Engineer: The target is a TetR family transcriptional regulator C-terminal domain-containing protein from an unclassified Rhodococcus, possibly just one domain: MAVFEARRYFEFAAGVFRALIEEGQRSGEIAPDRDPAAMGSLLLNTMMGMQLLARVEEGPDRLHRVIDAAIDSL

The starting binder is a nanobody: QVQLVESGGGLVQAGGSLRLACIASGRPVFLYNMAWFRQAPGKEREFVAAINVIDGSTYYGESVKGRFTISRDNAKNTVYLQMNRLKPEDTAVYFCAASPPLFFINTRADWYRFWGQGTQVTVSS

This is the structural model for those sequences.
């Protein structure tokens, strides 16, 4: 039961990122050769890691570097 | 890279309304949580409102809850702050800001990655 609920949430969040990436590809902001599903999952994993860092880091520097690196990969 | 430009500030009578807009440019600002902060003369920046990129949930500072509404139009890369029933104590420079897409909203200003230059809101009695 808990596994099903976690899986549903991950699919929802990854889907939101996927849709945003697809919209960015339509607008020309994101390259058309990126795989939106894979990039959506990558952003979800990155966000999960940033959640943990945000709870234990004294400041935002690592989070900013992590999100910058993830965004630059698009 | 990312540029945030606020507009819609001005002078308004107490009890009046204003709508602020924050237009974001540069990729990929549509992947960030967005917020408004404000700073009155001689005070520190104060969290006003934020909107989460994943689920669209909104958060408000206690002093503005029930009067201000944050919203987002991803197609226009724009975030709005509707300010109703304005009071003289709402007088401040209002800043648009963007933070990494976390599931929770951080109200500390130092966690925001990008900032606009601000727009002045003045509420006269």
């Amino acid at each position: 039961m808990a596994v099903f609920e976690a899986r549903r949430y991950f699919e929802f969040a990854a889907g939101v990122f996927r849709a945003l990436i697809e919209e960015g590809q339509r607008s020309g902001e994101i390259a058309p050769d990126r795989d939106p599903a894979a990039m959506g999952s990558l952003l979800l994993n990155t966000m999960m890691g940033m959640q943990l860092l945000a709870r234990v880091e004294e400041g935002p520097d690592r989070l900013h570097r992590v999100i910058d690196a993830a965004i630059d990969s698009l | 890279q990312v540029q945030l430009v606020e507009s819609g500030g001005g002078l308004v009578q107490a009890g009046g309304s204003l709508r602020l807009a924050c237009i974001a440019s540069g990729r990929p600002v549509f992947l960030y949580n967005m917020a408004w902060f404000r700073q009155a003369p001689g005070k520190e920046r104060e969290f006003v409102a934020a909107i989460n990129v994943i689920d669209g949930s909104t958060y408000y500072g206690e002093s503005v809850k029930g009067r201000f509404t944050i919203s987002r139009d991803n197609a226009k890369n724009t975030v709005y702050l509707q300010m109703n029933r304005l009071k003289p104590e709402d007088t401040a420079v209002y800043f648009c800001a963007a933070s990494p897409p976390l599931f929770f909203i951080n109200t500390r200003a130092d966690w925001y990655r990008f900032w606009g230059q601000g727009t002045q809101v003045t509420v006269s009695s």

Where do they meet?

Analyst: All structures and outcomes here are computed, not measured. Numbering is sequential along each chain, with no antibody scheme. The site is mostly helical and hydrophobic. Of the binder's three recognition loops, CDR1 covers target L20, I30 and I71, CDR2 meets F12 and F17, and CDR3 spreads across M47, M50, Q51, H64 and D68.

Engineer: The first step mutates the binder's CDR2, V to F at position 53. What happens?

Analyst: It is predicted to weaken binding greatly. V53 only grazes target V16 and L20, and with F53 the binder has no reliable placement. The ring may need more room than exists there.

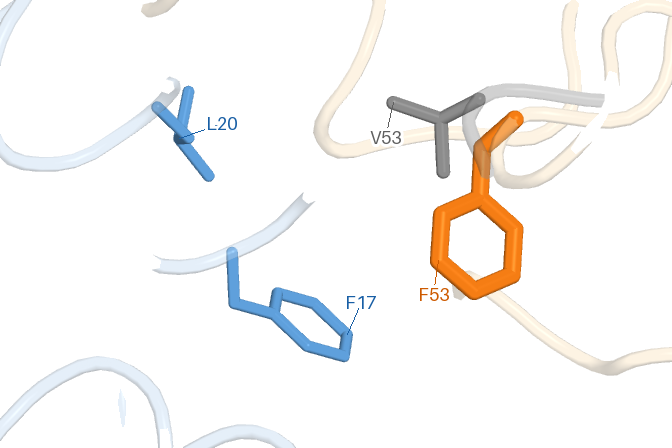
V to F at position 53, with the old side chain gray, the new one orange, and target F17 and L20 blue. Throughout, dashed lines are the polar contacts of just the one model drawn; the text follows the consensus of the predictions, so the two can differ.

Engineer: What about F to R at position 30, I to T at position 54 and R to S at position 113 together?

Analyst: They are expected to hurt badly, leaving no dependable complex. F30 lay against target L20, E29 and I30, I54 against F12, A13, F17 and M47, and R113 paired with D68. Putting polar groups on greasy surfaces and removing a salt bridge could both cost, but the effects cannot be separated.

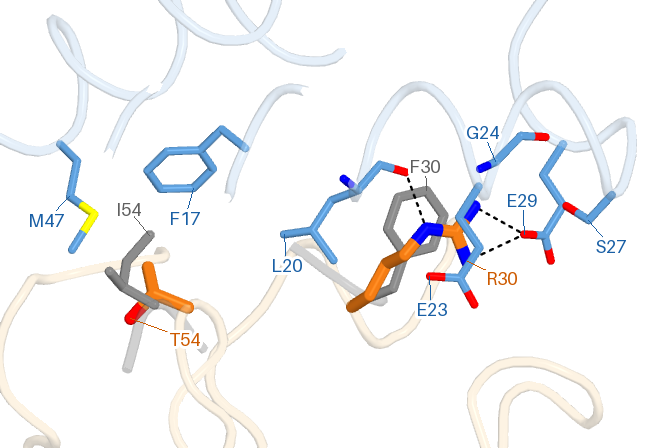
I to T at position 54 and F to R at position 30, with target residues including F17, L20, E29 and M47.

Engineer: And F to W at position 30, in CDR1?

Analyst: The calculation disfavors it. W30 keeps target L20 and I30 but loses E29, so the larger ring perhaps fits less well.

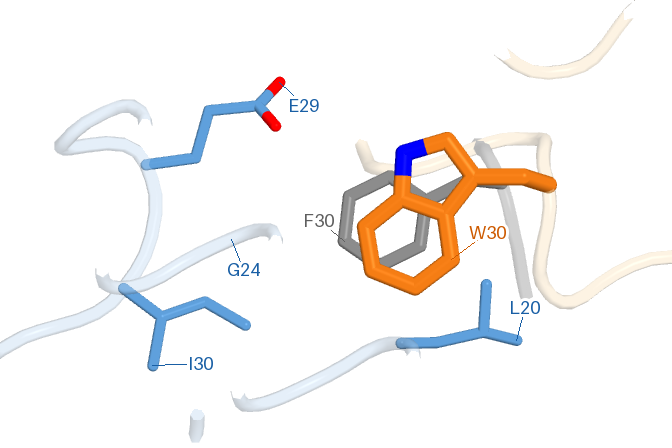
F to W at position 30, with target L20, G24, E29 and I30.

Engineer: How does D to E at position 110, in CDR3, fare?

Analyst: Predicted binding is about unchanged, so the incumbent stays. Either acid merely brushes target P60 and H64, and the extra length adds no contact.

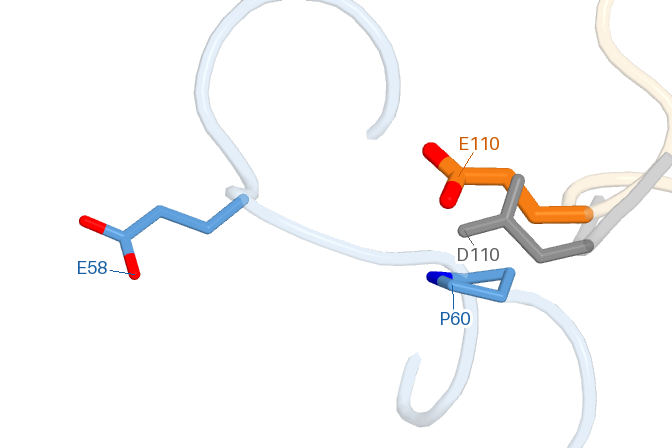
D to E at position 110, with target E58 and P60.

Engineer: What about F to L at position 103, also in CDR3?

Analyst: It is expected to be neutral and is not kept. L103 loses target M48 but retains Y9, M47, Q51 and its own backbone hydrogen bond to Q51. A smaller hydrophobic group apparently suffices.

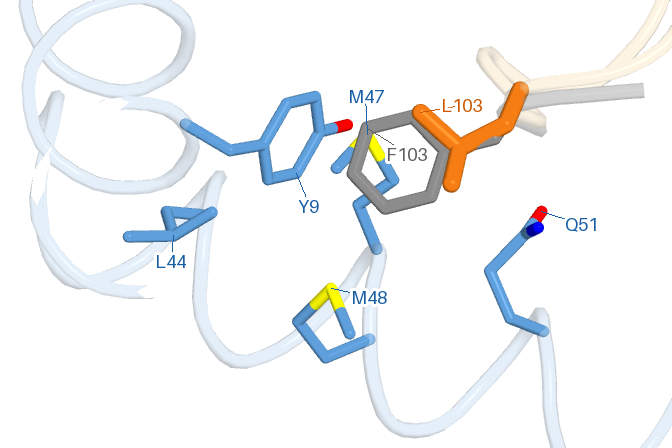
F to L at position 103, with target Y9, L44, M47, M48 and Q51.

Engineer: And next door, L to P at position 102?

Analyst: That is predicted to diminish binding sharply. L102 rests on target M50, Q51 and L63, while the mutant finds no convincing position. Proline shortens the side chain's reach and restricts the backbone, which may distort CDR3.

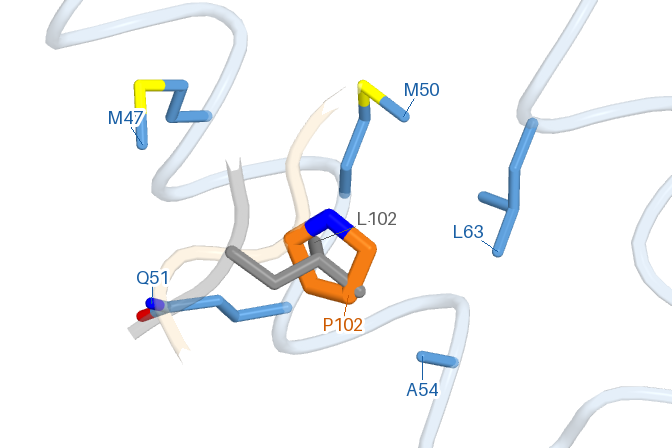
L to P at position 102, with target M47, M50, Q51, A54 and L63.

Engineer: What does R to I at position 113, late in CDR3, do?

Analyst: It is expected to hurt greatly. R113 lies along target H64 and forms a salt bridge with D68. Isoleucine cannot supply that charge, plausibly why no trustworthy complex emerges.

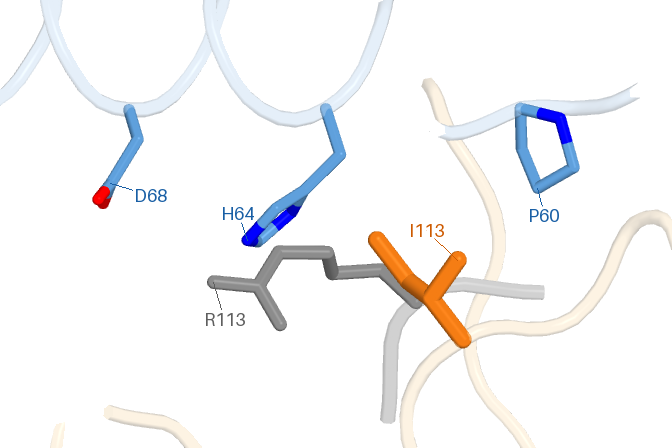
R to I at position 113, with target P60, H64 and D68.

Engineer: And Y to F at position 32, in CDR1?

Analyst: The calculation is indifferent, so the starting design remains the incumbent. F32 keeps target I67 and adds I71, but binder L31 loses I71, P100 loses H64 and P101 loses I67. These shifts may cancel.

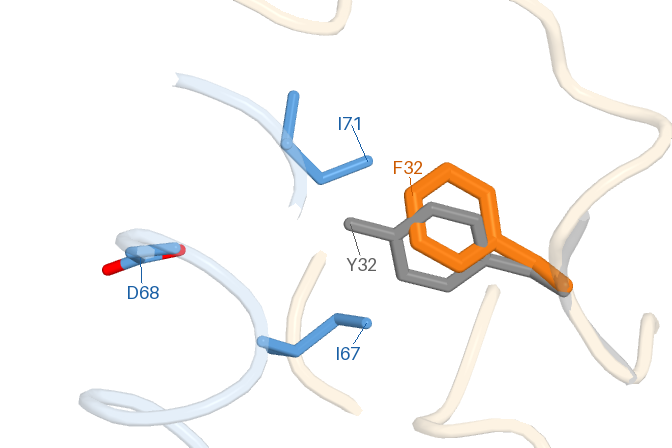
Y to F at position 32, with target I67, D68 and I71.

Engineer: What about P to L at position 28, D to N at position 110 and W to F at position 111?

Analyst: Together they are predicted to strengthen binding, and this becomes the incumbent. In CDR1, P28 touched only target I71, whereas L28 also reaches E29, I30 and L74, and its backbone hydrogen-bonds to E29. Binder R27 gains hydrogen bonds to the target backbone at I71 and L74. N110 settles on target P60 and bonds through its backbone to H64.

In exchange, F111 keeps only target A54, binder F30 loses I30, and binder L31 loses L43 and I71. The wider reach of leucine may matter, but no mutation is isolated.

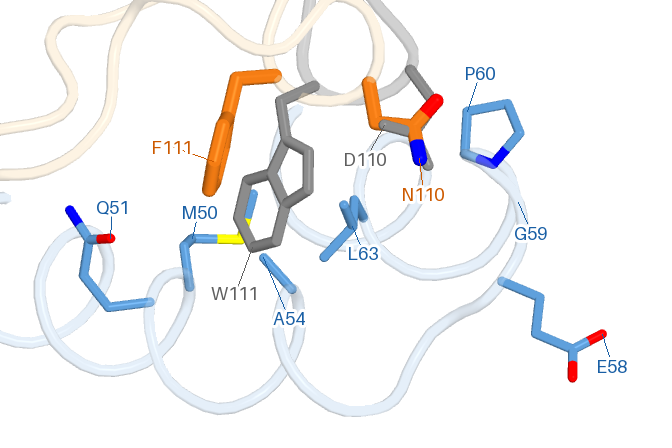
W to F at position 111 and D to N at position 110, the old binder overlaid on the new pose, with target residues including A54, P60 and L63.

Engineer: From there, what does F to Y at position 30 do?

Analyst: It is expected to help, and is carried forward. In the incumbent, F30 touches target L20, E23 and G24. Y30 keeps L20 and hydrogen-bonds to E29 and the G24 backbone, suggesting that its hydroxyl suits this polar rim. Binder I54 also gains target M47, and P101 gains I67.

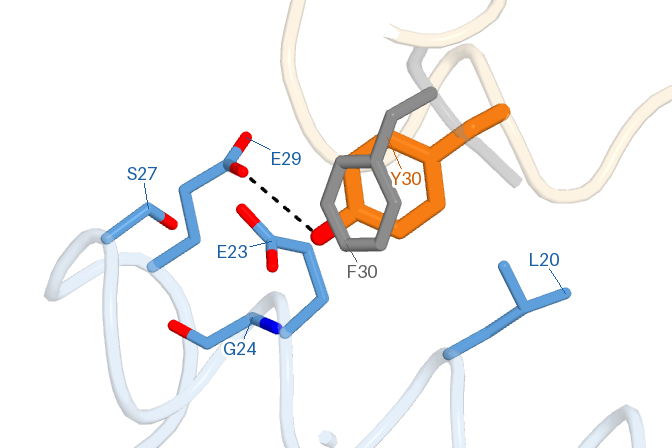
F to Y at position 30, with target L20, E23, G24, S27 and E29.

Engineer: And F to W at position 104, in CDR3?

Analyst: Predicted binding hardly moves, so F104 stays. Both residues touch target Q51 and bond to it through their backbone. Tryptophan also reaches target R55, with no evident benefit.

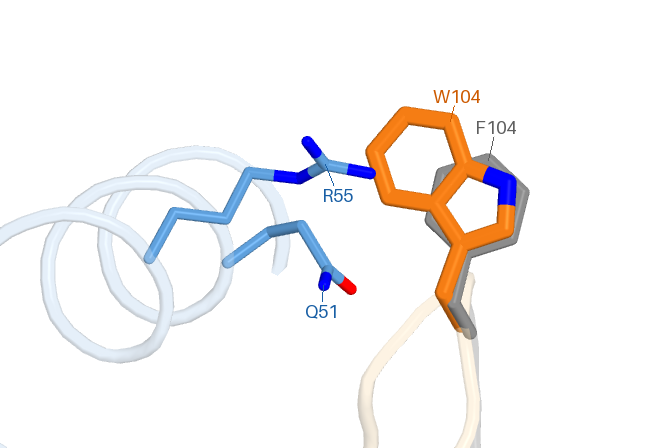
F to W at position 104, with target Q51 and R55.

Engineer: How about Y to V at position 112, in the same loop?

Analyst: The mutant is expected to be a stronger binder and becomes the incumbent. Y112 only skims target H64, while V112 hydrogen-bonds to it through the backbone. The effect is presumably indirect, with the smaller side chain letting the loop settle.

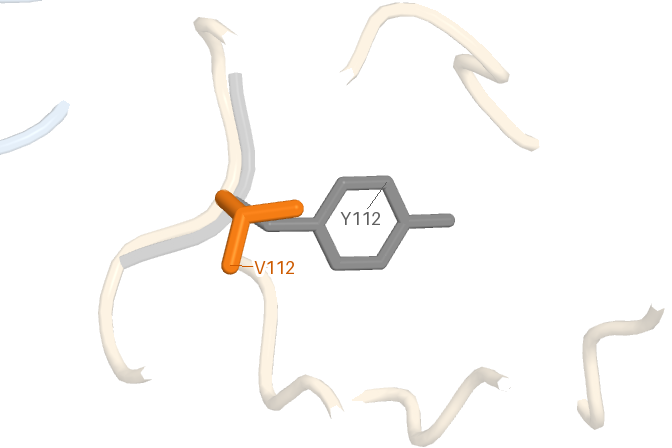
Y to V at position 112, with no target residue near enough to draw.

Engineer: What happens with Y to W at position 30?

Analyst: It is predicted to diminish binding, so Y30 stays. W30 spreads over target L20, G24, E29 and I30 and still hydrogen-bonds to E29, but the bond to the G24 backbone disappears. Binder L31 gains target F17, while F103 loses its packing against Q51. Tryptophan now trails both smaller rings, suggesting that fit matters more than bulk.

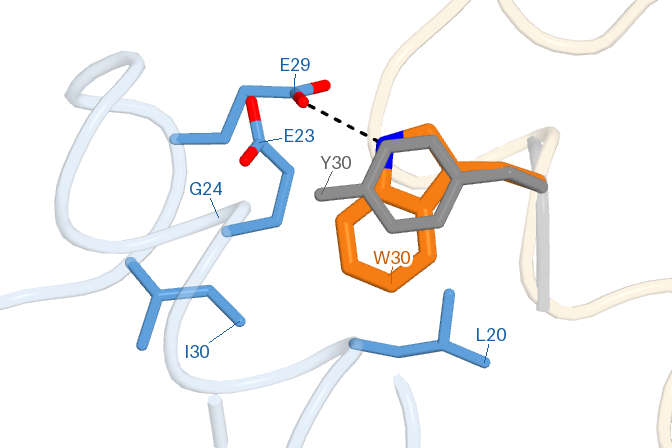
Y to W at position 30, with target L20, E23, G24, E29 and I30.

Engineer: And L to I at position 28, N to S at position 110 and R to K at position 113?

Analyst: This step is disfavored by the calculation and dropped. I28 keeps its backbone bond to target E29 but no longer nestles against it. Position 110 is now marginal with either residue, and K113 preserves the salt bridge to target D68 while adding I67. Binder Y30 loses its bond to target G24, and Y32 loses I67 and I71, though binder L31 and P100 gain contacts. CDR1 may be displaced, but which mutation is responsible is unclear.

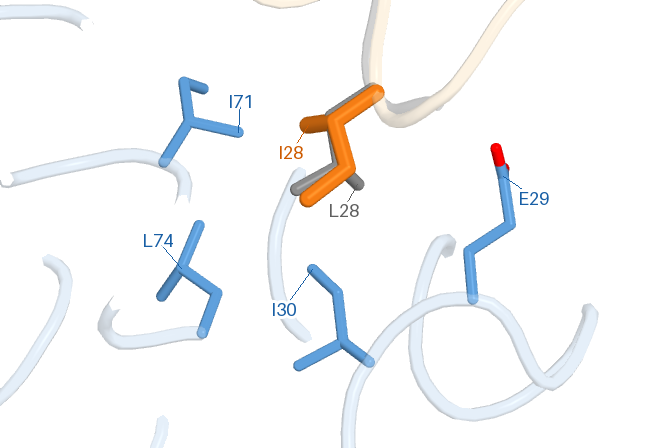
L to I at position 28, with target E29, I30, I71 and L74.

Engineer: What about F to G at position 103?

Analyst: That design is expected to be a much weaker binder. Glycine scarcely reaches target Y9, M47 and Q51, and the backbone bond to Q51 goes. Binder L28 and Y32 lose contacts too. Since leucine was tolerated earlier, the need seems to be hydrophobic bulk, aromatic or not.

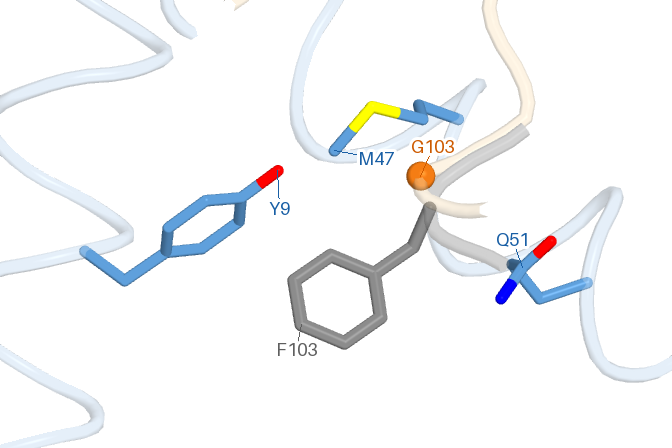
F to G at position 103, with target Y9, M47 and Q51.

Engineer: And Y to Q at position 32, P to V at position 100 and R to S at position 113?

Analyst: They are predicted to weaken binding severely. Q32 lets go of target I67 and I71. P100 sat against target M50, L63 and I67, whereas V100 makes only glancing contact. S113 hydrogen-bonds to target H64 but forfeits the D68 salt bridge. Any of these losses could contribute.

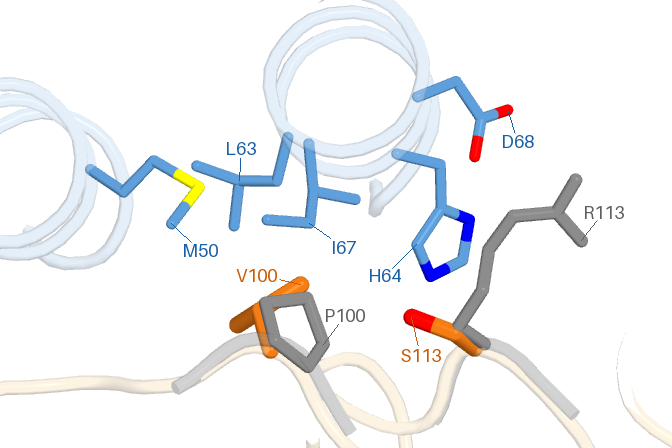
P to V at position 100 and R to S at position 113, with target M50, L63, H64, I67 and D68.

Engineer: Which design comes out best?

Analyst: The incumbent, which is predicted to bind far more strongly than the start, with a confidently modelled interface. It carries L28, Y30, N110, F111 and V112: QVQLVESGGGLVQAGGSLRLACIASGRLVYLYNMAWFRQAPGKEREFVAAINVIDGSTYYGESVKGRFTISRDNAKNTVYLQMNRLKPEDTAVYFCAASPPLFFINTRANFVRFWGQGTQVTVSS

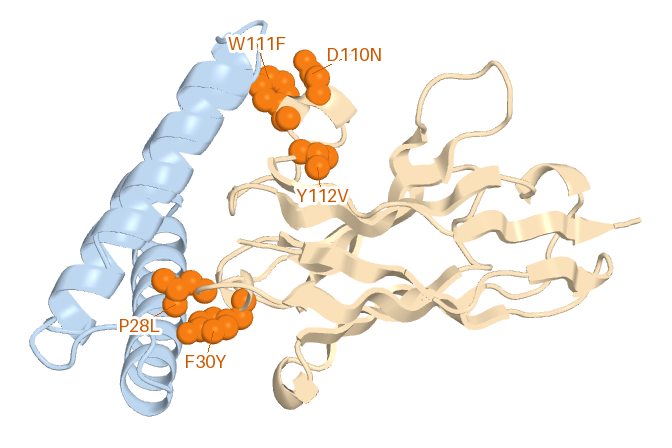
The whole final complex, target pale blue and binder pale orange, with side chains that differ from the start as orange spheres.

Engineer: What does this target want from a binder?

Analyst: The predictions favor a hydrophobic center with polar anchors around it. Binder I54 covers target F12, F17 and M47, while binder P100, P101 and L102 cover M50. Position 103 needs a sizeable hydrophobic side chain, F or L, against target Y9 and M47.

At the edges, they favor binder Y30 bonding to target G24 and E29, V112 with its backbone at target H64, and R113 paired with target D68. Binder L28, N110 and F111 are supported only as a set.

They disfavor phenylalanine at 53, tryptophan at 30, proline at 102 and glycine at 103. Every step replacing R113 is disfavored too, although only isoleucine appears there as a single mutation.